# How a two-helix binder meets an 8-oxo-dGTP diphosphatase

What does the binder cover? It lies on a patch of strands and loops, with a short stretch of helix at one edge. Greasy and aromatic side chains are exposed there, with several arginines and a glutamate among them. The target is an 8-oxo-dGTP diphosphatase from Planctomycetota, an enzyme type that breaks down an oxidised DNA building block. The structures and the binding effects described here are all computed, and none has been measured.

Target sequence: MESGNGPNHSNVKQIGVAIVRHGTKVLVGVRGEGVPLAGYAEFPGGKCEPGESPEECAIRECREESGLEVVPLRSLLTESHDYPHGMVELHFWLCEPLHPDQIQPRQQNFFWIEMSDLSRWRFPEGNLRVVEILTRLNEDETN

The binder is a minibinder of 74 residues, and its helix 1 and helix 2 both touch the target.

Starting design: MTEAMKLVSALSYRVGMAMADAHILPSALSGDPELAARVDEIYEELRAKLEALYDIFDELEEEDEARQRRRQQQ

Folding the sequences together gives this model.
Amino acid sequence: MESGNGPNHSNVKQIGVAIVRHGTKVLVGVRGEGVPLAGYAEFPGGKCEPGESPEECAIRECREESGLEVVPLRSLLTESHDYPHGMVELHFWLCEPLHPDQIQPRQQNFFWIEMSDLSRWRFPEGNLRVVEILTRLNEDETN
Amino acid sequence: MTEAMKLVSALSYRVGMAMADAHILPSALSGDPELAARVDEIYEELRAKLEALYDIFDELEEEDEARQRRRQQQ
């Protein structure tokens, strides 16, 4: 993901993250080289551009990184994290594929996993709460 | 980021991609649970290697930070 300063509230970087769901599955990818935790699982996402809402950012980043067009449904979680180089605010948006009949097992470096299998994958610490939310959503809907 | 850290990061990424392939491979092994279980063992071994690579990356990062602190004390 190219680095850039989004809208700045005292150096708080705004990050949009797409939690893309299709049935019991969610779209995850592998964190790229040259960043912390390369090789771990991640969701599509990145820094908001100037004037871009976190919802718009999540949709754009998902398209850019996976090629998948999505429809936003609702915000799942917003969290702030304090890092040595500044504060980051993560916005996790629940989405679904715009064209679910056209999805592929792999979307560039992203792939679909069962939400019941999320615990088999290692996620960065900043993602742990949204992974817990997804686990609970899956349990509620399968009961 | 030092050259060594960059190389470890690249290796970590490639291991992560192998894990992704090992995750989706069982769908192509339909009807063979023994073979699927063997692939799952490979997935877990790759996961352990990724954790080990993270330990190496952390050690390199700590060494680089300690070197920078010593240079700043001159």

Each variant below is compared with the best design so far, which changes only when a variant is superior.

## The R120 edge and the F111 patch

What happens with P26K/Y43F, one substitution on each helix?

Result: The variant is far superior by the score and becomes the best design so far. P26 has no steady contact, while K26 sits near the target's R120, a like charge that should not help by itself. Y43 makes a hydrogen bond to the backbone of the target's R120 and lies against R120 and W121. F43 gives up that bond but keeps both packing contacts, probably because the aromatic ring remains. The pair is not separated, so neither substitution can claim the gain.

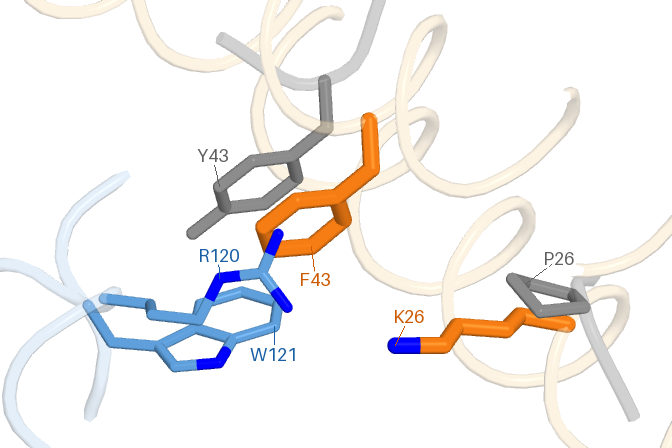
Close-up of Y43F and P26K with the target's R120 and W121; the old side chain is gray, the new one orange and the target's residues blue. In every panel, a dashed line is a polar contact in that particular model; the discussion ignores those that don't recur across predictions.

Does A20V/Q72R, a slightly larger side chain on helix 1 and a change near the binder's tail, alter the prediction?

Result: It is level by the score, so the best design so far stays. A20 rests on the target's F111, and V20 reaches W121 as well, but I24 loses its own contact with F111. That exchange may explain the tie. Residue 72 has no steady contact before or after.

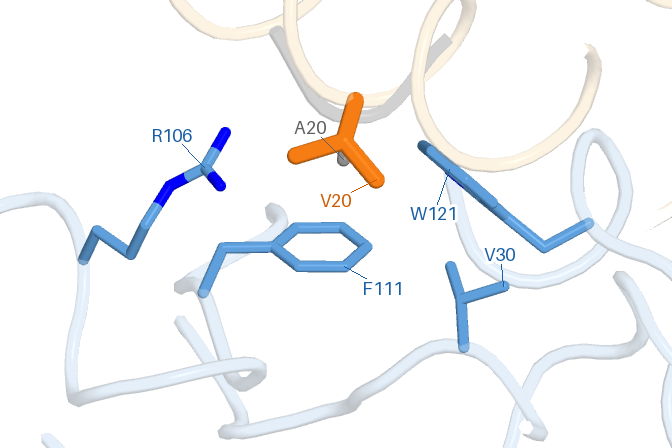
Close-up of A20V with the target's V30, R106, F111 and W121.

## The E33 loop and V30

How does the start of helix 1 respond to S9W/A10H?

Result: No real difference by the score, and the variant is not carried forward. S9 only grazes the target's loop, whereas W9 packs against V35, P36 and A38. H10 keeps A10's contact with the target's E33 and adds a hydrogen bond to it. Y54 loses its hydrogen bond to the backbone of the target's Y40, which perhaps offsets these additions.

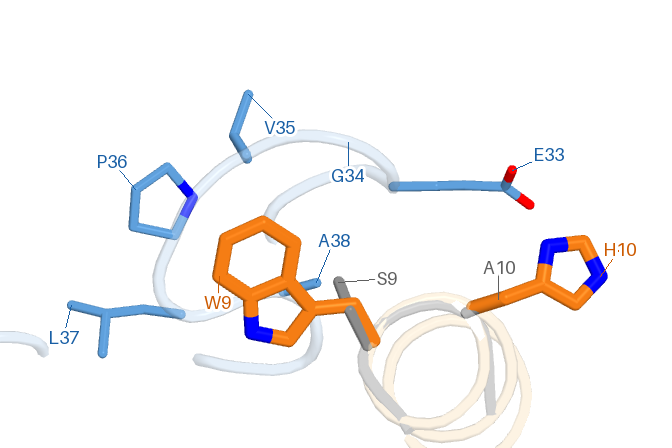
Close-up of S9W and A10H with the target's E33, G34, V35, P36, L37 and A38.

Can helix 1 take a polar side chain in M17Q, here joined with D64Y?

Result: The variant is neither superior nor inferior by the score, and the best design so far is kept. M17 and Q17 both pack against the target's V30, so the polar side chain probably retains enough of the contact. Residue 64 touches nothing steadily in either form. R47 gains a hydrogen bond to the backbone of the target's S119, with no visible benefit.

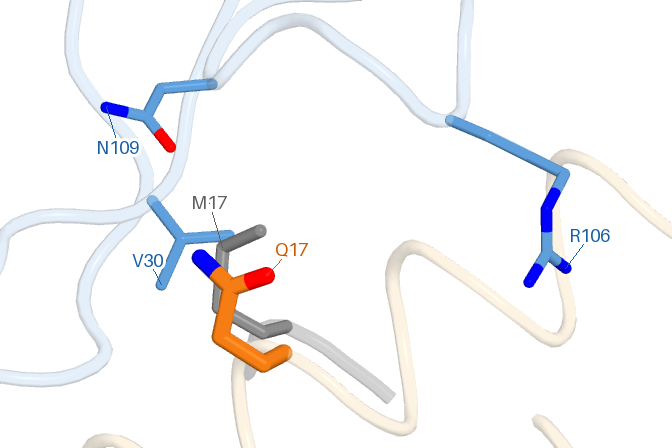
Close-up of M17Q with the target's V30, R106 and N109.

## Helix 1 between F111 and the E33 loop

What if bulk moves along helix 1, as in A20L/I24T?

Result: This one is inferior by the score and is dropped. L20 still meets the target's F111 and adds V30. T24, smaller and more polar, loses I24's packing against the target's R106 and F111. That loss is a likely part of the cost, though the pair leaves L20's share unknown.

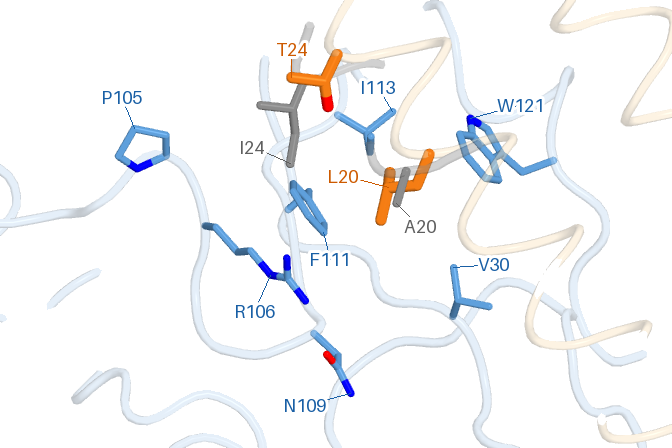
Close-up of A20L and I24T with the target's V30, P105, R106, N109, F111, I113 and W121.

Does S12R/R14N, which shifts a positive charge along helix 1, matter?

Result: Hardly, since the score is about the same, and the best design so far remains. R12 forms a hydrogen bond to the backbone of the target's A38, where S12 makes only slight contact. N14 gives up R14's faint touch on the target's E33. Y54 also loses its hydrogen bond to the backbone of the target's Y40, so one polar contact seems to replace another.

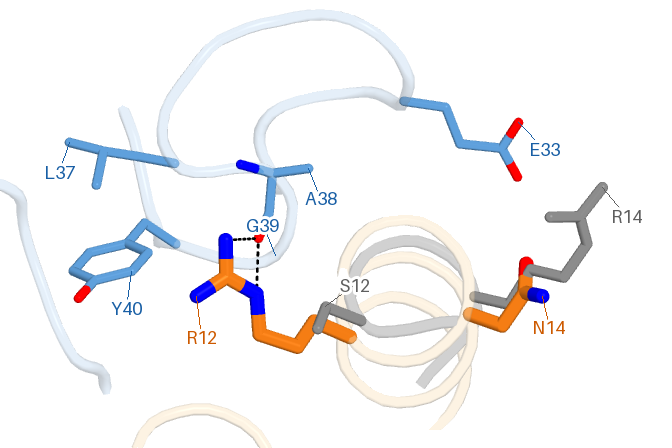
Close-up of S12R and R14N with the target's E33, L37, A38, G39 and Y40.

What does A20F/F43M do, adding an aromatic ring to helix 1 and removing one from helix 2?

Result: It is far inferior by the score and is not kept. F20 touches much more of the target than A20 does: V28, V30, F111, I113 and W121. M43 holds on to W121 but loses R120. Extra contact clearly does not guarantee a better prediction; F20 may simply be too large here, but the loss of the ring at 43 could matter too.

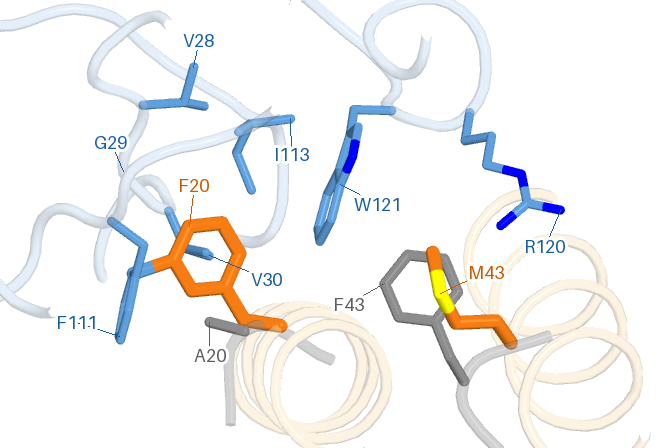
Close-up of A20F and F43M with the target's V28, G29, V30, F111, I113, R120 and W121.

How does helix 1 fare with S12D/Y13H beside the target's loop?

Result: Far inferior by the score, so the best design so far stands. In that design Y13 packs against the target's V30, R31, G32 and E33, while S12 makes light contact with A38 and G39. The variant's placement on the target is not predicted reliably, so its contacts cannot explain the drop.

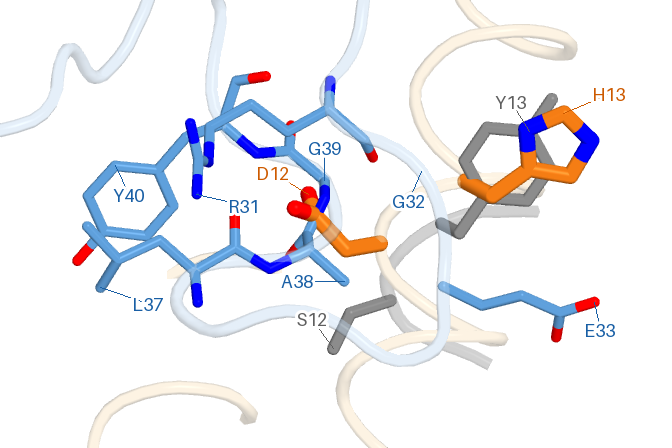
Close-up of Y13H and S12D, with the variant laid onto the earlier design's pose, and the target's R31, G32, E33, L37, A38, G39 and Y40.

## Helix 2 over Y40, R120 and R122

Is the hydroxyl at position 54 needed, as tested by K49V/Y54F?

Result: The variant is superior by the score, and both substitutions are carried forward. Y54 hydrogen-bonds to the backbone of the target's G39 and Y40 and packs against Y40 and R122. F54 loses those bonds but packs against all three residues, so the ring probably matters more than the hydroxyl. Residue 49 has no steady contact either way, though its share of the gain is not isolated.

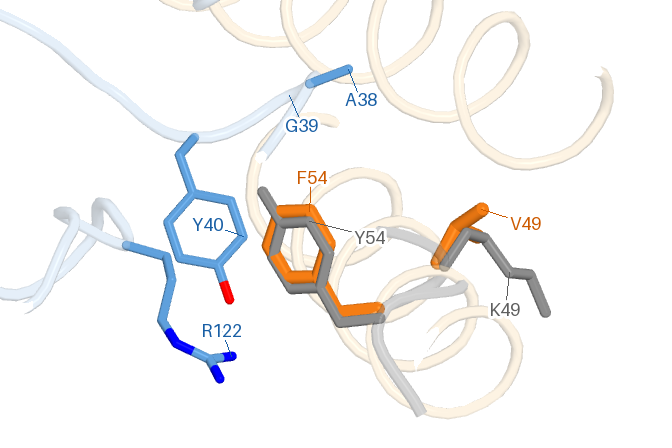
Close-up of Y54F and K49V with the target's A38, G39, Y40 and R122.

What follows from D40N/F54L, which removes a charge and a ring from helix 2?

Result: An inferior score, and no change to the best design so far. D40 has a salt bridge with the target's R120, and N40 has only a hydrogen bond, as expected once the negative charge is gone. L54 keeps Y40 and R122 but loses G39. R47 also loses its hydrogen bonds to the backbone of the target's S119 and R120.

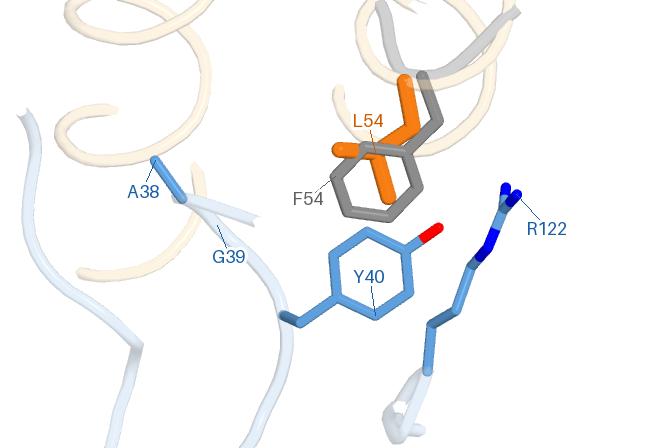
Close-up of F54L with the target's A38, G39, Y40 and R122.

Do the acids of helix 2 matter, as tested by E44Q/E51R?

Result: By the score this variant is inferior, and it is set aside. E44 and E51 form salt bridges with the target's R120 and R122 respectively. Q44 has only a faint contact with R120, and R51 places a positive charge near R122. Lost attraction and new repulsion probably both count, even though H23 gains packing against F111 and W121.

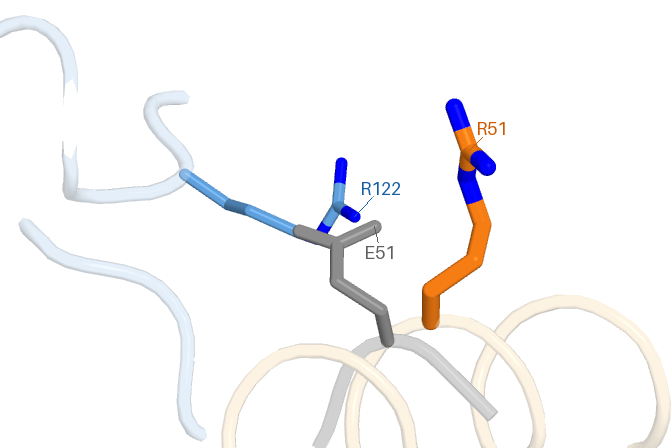
Close-up of E51R with the target's R122.

## Helix 1 over V30 and the Y40 corner

Can helix 1 give up two large side chains in Y13A/M17N?

Result: Yes, by the score: the variant is superior and becomes the best design so far. Y13 covers the target's V30, R31 and G32, while A13 contacts only G32 and E33. N17 has little more than a graze on V30, where M17 packs. H23 and I24 gain packing against the target's F111, but whether that accounts for the improvement is unclear.

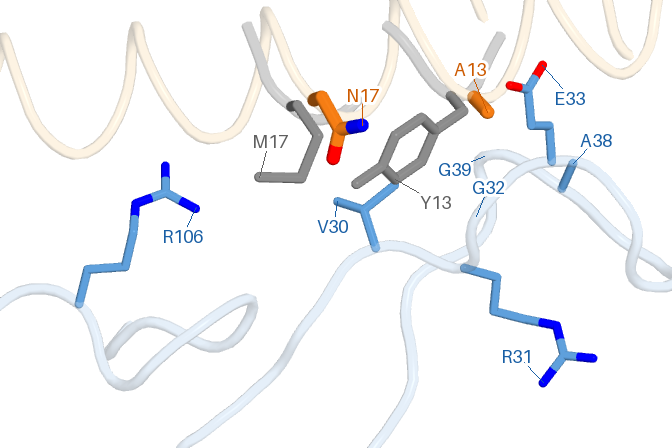
Close-up of Y13A and M17N with the target's V30, R31, G32, E33, A38, G39 and R106.

What does S9E/F54I do, with a new charge on helix 1 and a branched side chain replacing a ring on helix 2?

Result: Roughly equal by the score, so nothing is carried forward. E9 packs against the target's A38, a firmer contact than S9 makes. I54 keeps Y40 and R122 but loses G39, while E51 adds packing against R122. I54 is still a greasy side chain of fair size, which may be why the change is tolerated.

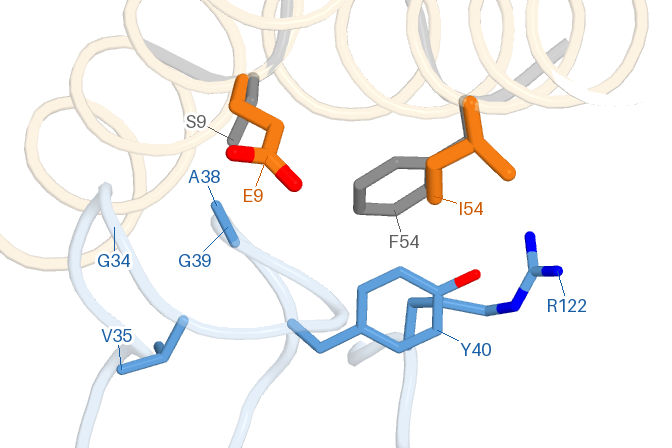
Close-up of F54I and S9E with the target's G34, V35, A38, G39, Y40 and R122.

Is an acid acceptable near the target's glutamate, as in A13D/F54L?

Result: The variant is far inferior by the score, and the best design so far is unchanged. D13 keeps A13's contacts with the target's G32 and E33 and adds a hydrogen bond to E33's backbone. It also brings a negative charge close to E33, and that repulsion probably hurts. L54 again loses G39, so the blame may be shared.

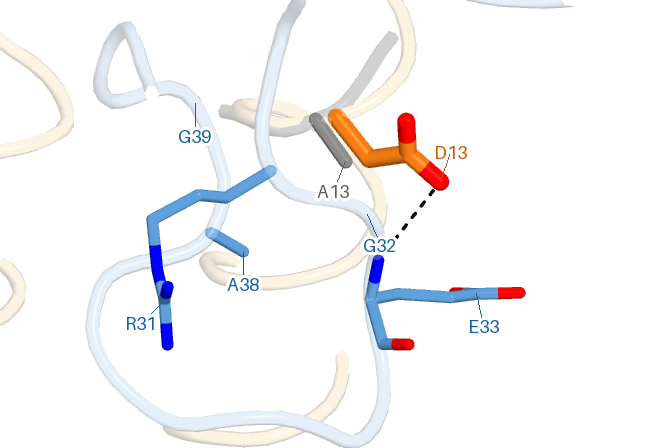
Close-up of A13D with the target's R31, G32, E33, A38 and G39.

## Both helices across the strands

What happens with G16E/E44K, which adds a side chain on helix 1 and reverses a charge on helix 2?

Result: Far inferior by the score, and not adopted. E16 gains packing against the target's V30, G39 and Y40 and hydrogen bonds to the backbone of Y40 and A41. K44 loses the salt bridge with R120, which is expected when a positive charge replaces a negative one. R47 also loses its packing against R120 and its bond to the backbone of S119.

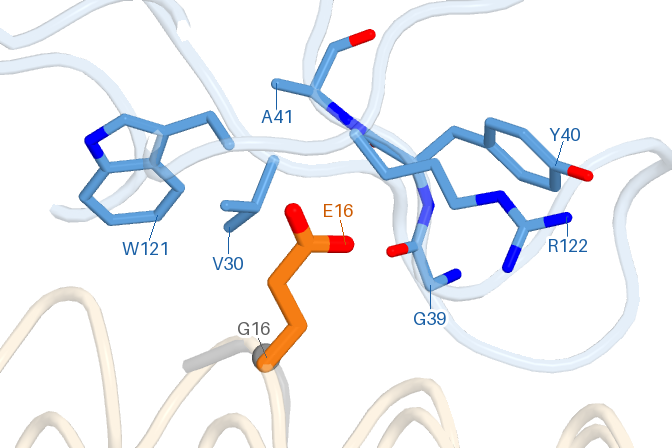
Close-up of G16E with the target's V30, G39, Y40, A41, W121 and R122.

How much rests on the charge and the ring changed by D21N/F54A?

Result: A good deal, it seems, as this pair is far inferior by the score; the best design so far stays. D21 has a salt bridge with the target's R106, and the uncharged N21 has no steady contact. A54 is too small to keep more than a light touch on Y40 and R122. Either loss could be costly.

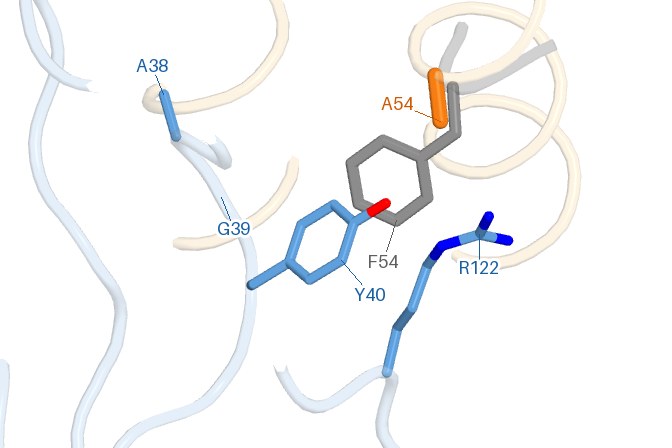
Close-up of F54A with the target's A38, G39, Y40 and R122.

Does filling the space at position 16 pay off in G16Y/H23N?

Result: No; the variant is far inferior by the score and is discarded. Y16 packs against the target's V30, G39, Y40, A41, F111 and W121, where G16 only grazes V30 and G39. N23 keeps the hydrogen bond to the backbone of W112 but loses H23's packing against F111 and I113. A13 also loses G32 and E33, perhaps because the large Y16 disturbs the fit.

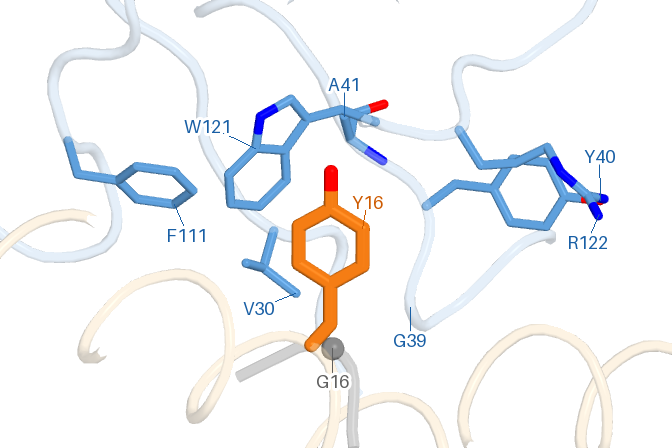
Close-up of G16Y with the target's V30, G39, Y40, A41, F111, W121 and R122.

Can a flexible side chain stand in for the ring in A20V/F54M?

Result: The variant is inferior by the score and goes no further. V20 adds the target's V30 and W121 to A20's contact with F111, but I24 loses F111. M54 retains Y40 and R122 without G39. The missing ring may contribute, though the pair does not settle it.

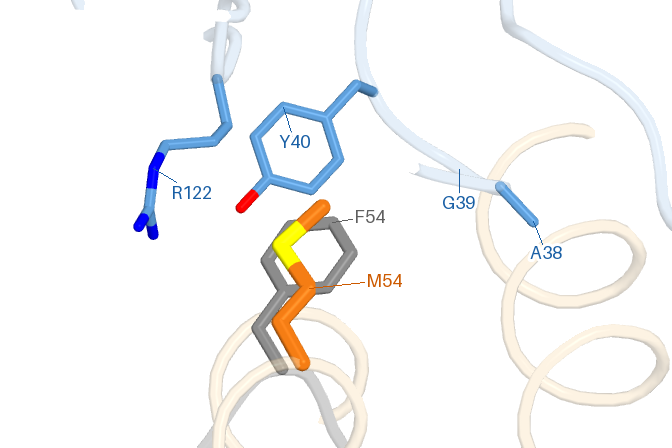
Close-up of F54M with the target's A38, G39, Y40 and R122.

What do E44I/R47P do to the helix 2 contacts at R120?

Result: They leave the variant inferior by the score, so the best design so far is retained. I44 cannot replace E44's salt bridge with the target's R120, because it has no charge. P47 loses R47's hydrogen bonds to the backbone of S119 and R120 and nearly all its packing. F43 loses its contacts with R120 and W121 too.

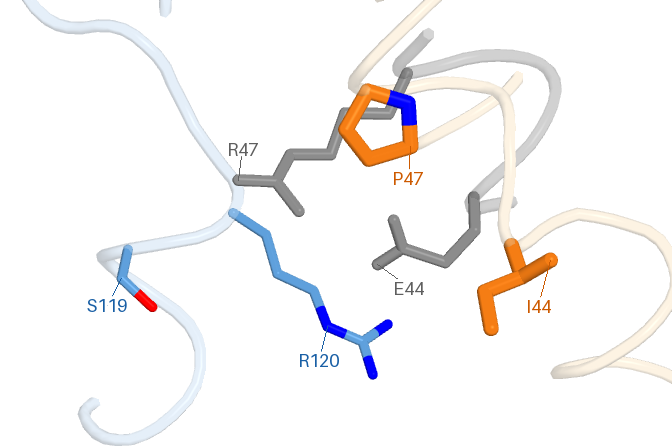
Close-up of R47P and E44I with the target's S119 and R120.

## The overall best design

Which design comes out on top? It is the one carrying P26K/Y43F, K49V/Y54F and Y13A/M17N. It is far superior to the starting design by the score, and its predicted interface is confident.

Final design: MTEAMKLVSALSARVGNAMADAHILKSALSGDPELAARVDEIFEELRAVLEALFDIFDELEEEDEARQRRRQQQ

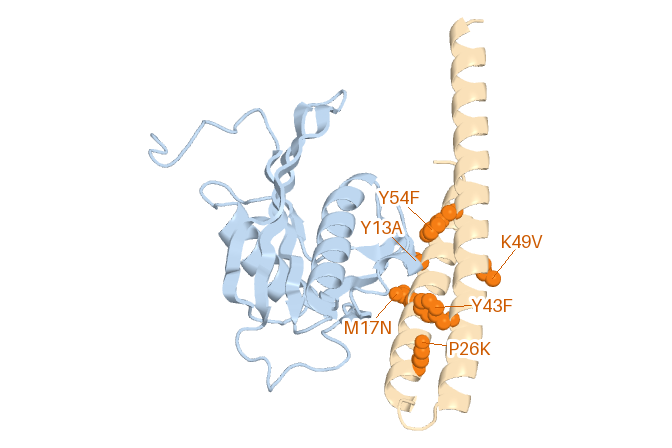
The whole final complex, with the target pale blue, the binder pale orange, and the side chains that differ from the start as orange spheres.

## What this target wants from a binder

Which positions carry the interface? The predictions favor acids on the binder facing the target's arginines: D21 for R106, D40 and E44 for R120, E51 for R122. Every variant that changes one of them is inferior, though always alongside a second substitution. E44 has the broadest support, since Q, K and I all appear in inferior pairs.

What belongs on the greasy surface? F43 suits the target's R120 and W121, and F54 suits G39, Y40 and R122. At position 54, L, M and A appear only in inferior variants, but I holds level in its one pair, so a ring is favored rather than proven essential. H23 and I24 are also worth keeping beside F111, with less certainty.

What should be avoided? The predictions disfavor an acid at position 13 near the target's E33, and positive charge at 44 or 51 near its arginines. K26 is a caution against a blanket rule, since it sits near R120 in a superior variant. Bulk is doubtful at G16 and A20: E16, Y16, L20 and F20 all occur in inferior pairs despite added contacts, while V20 is level once and inferior once. Small A13 and polar N17 are favored together, so more contact is not always better.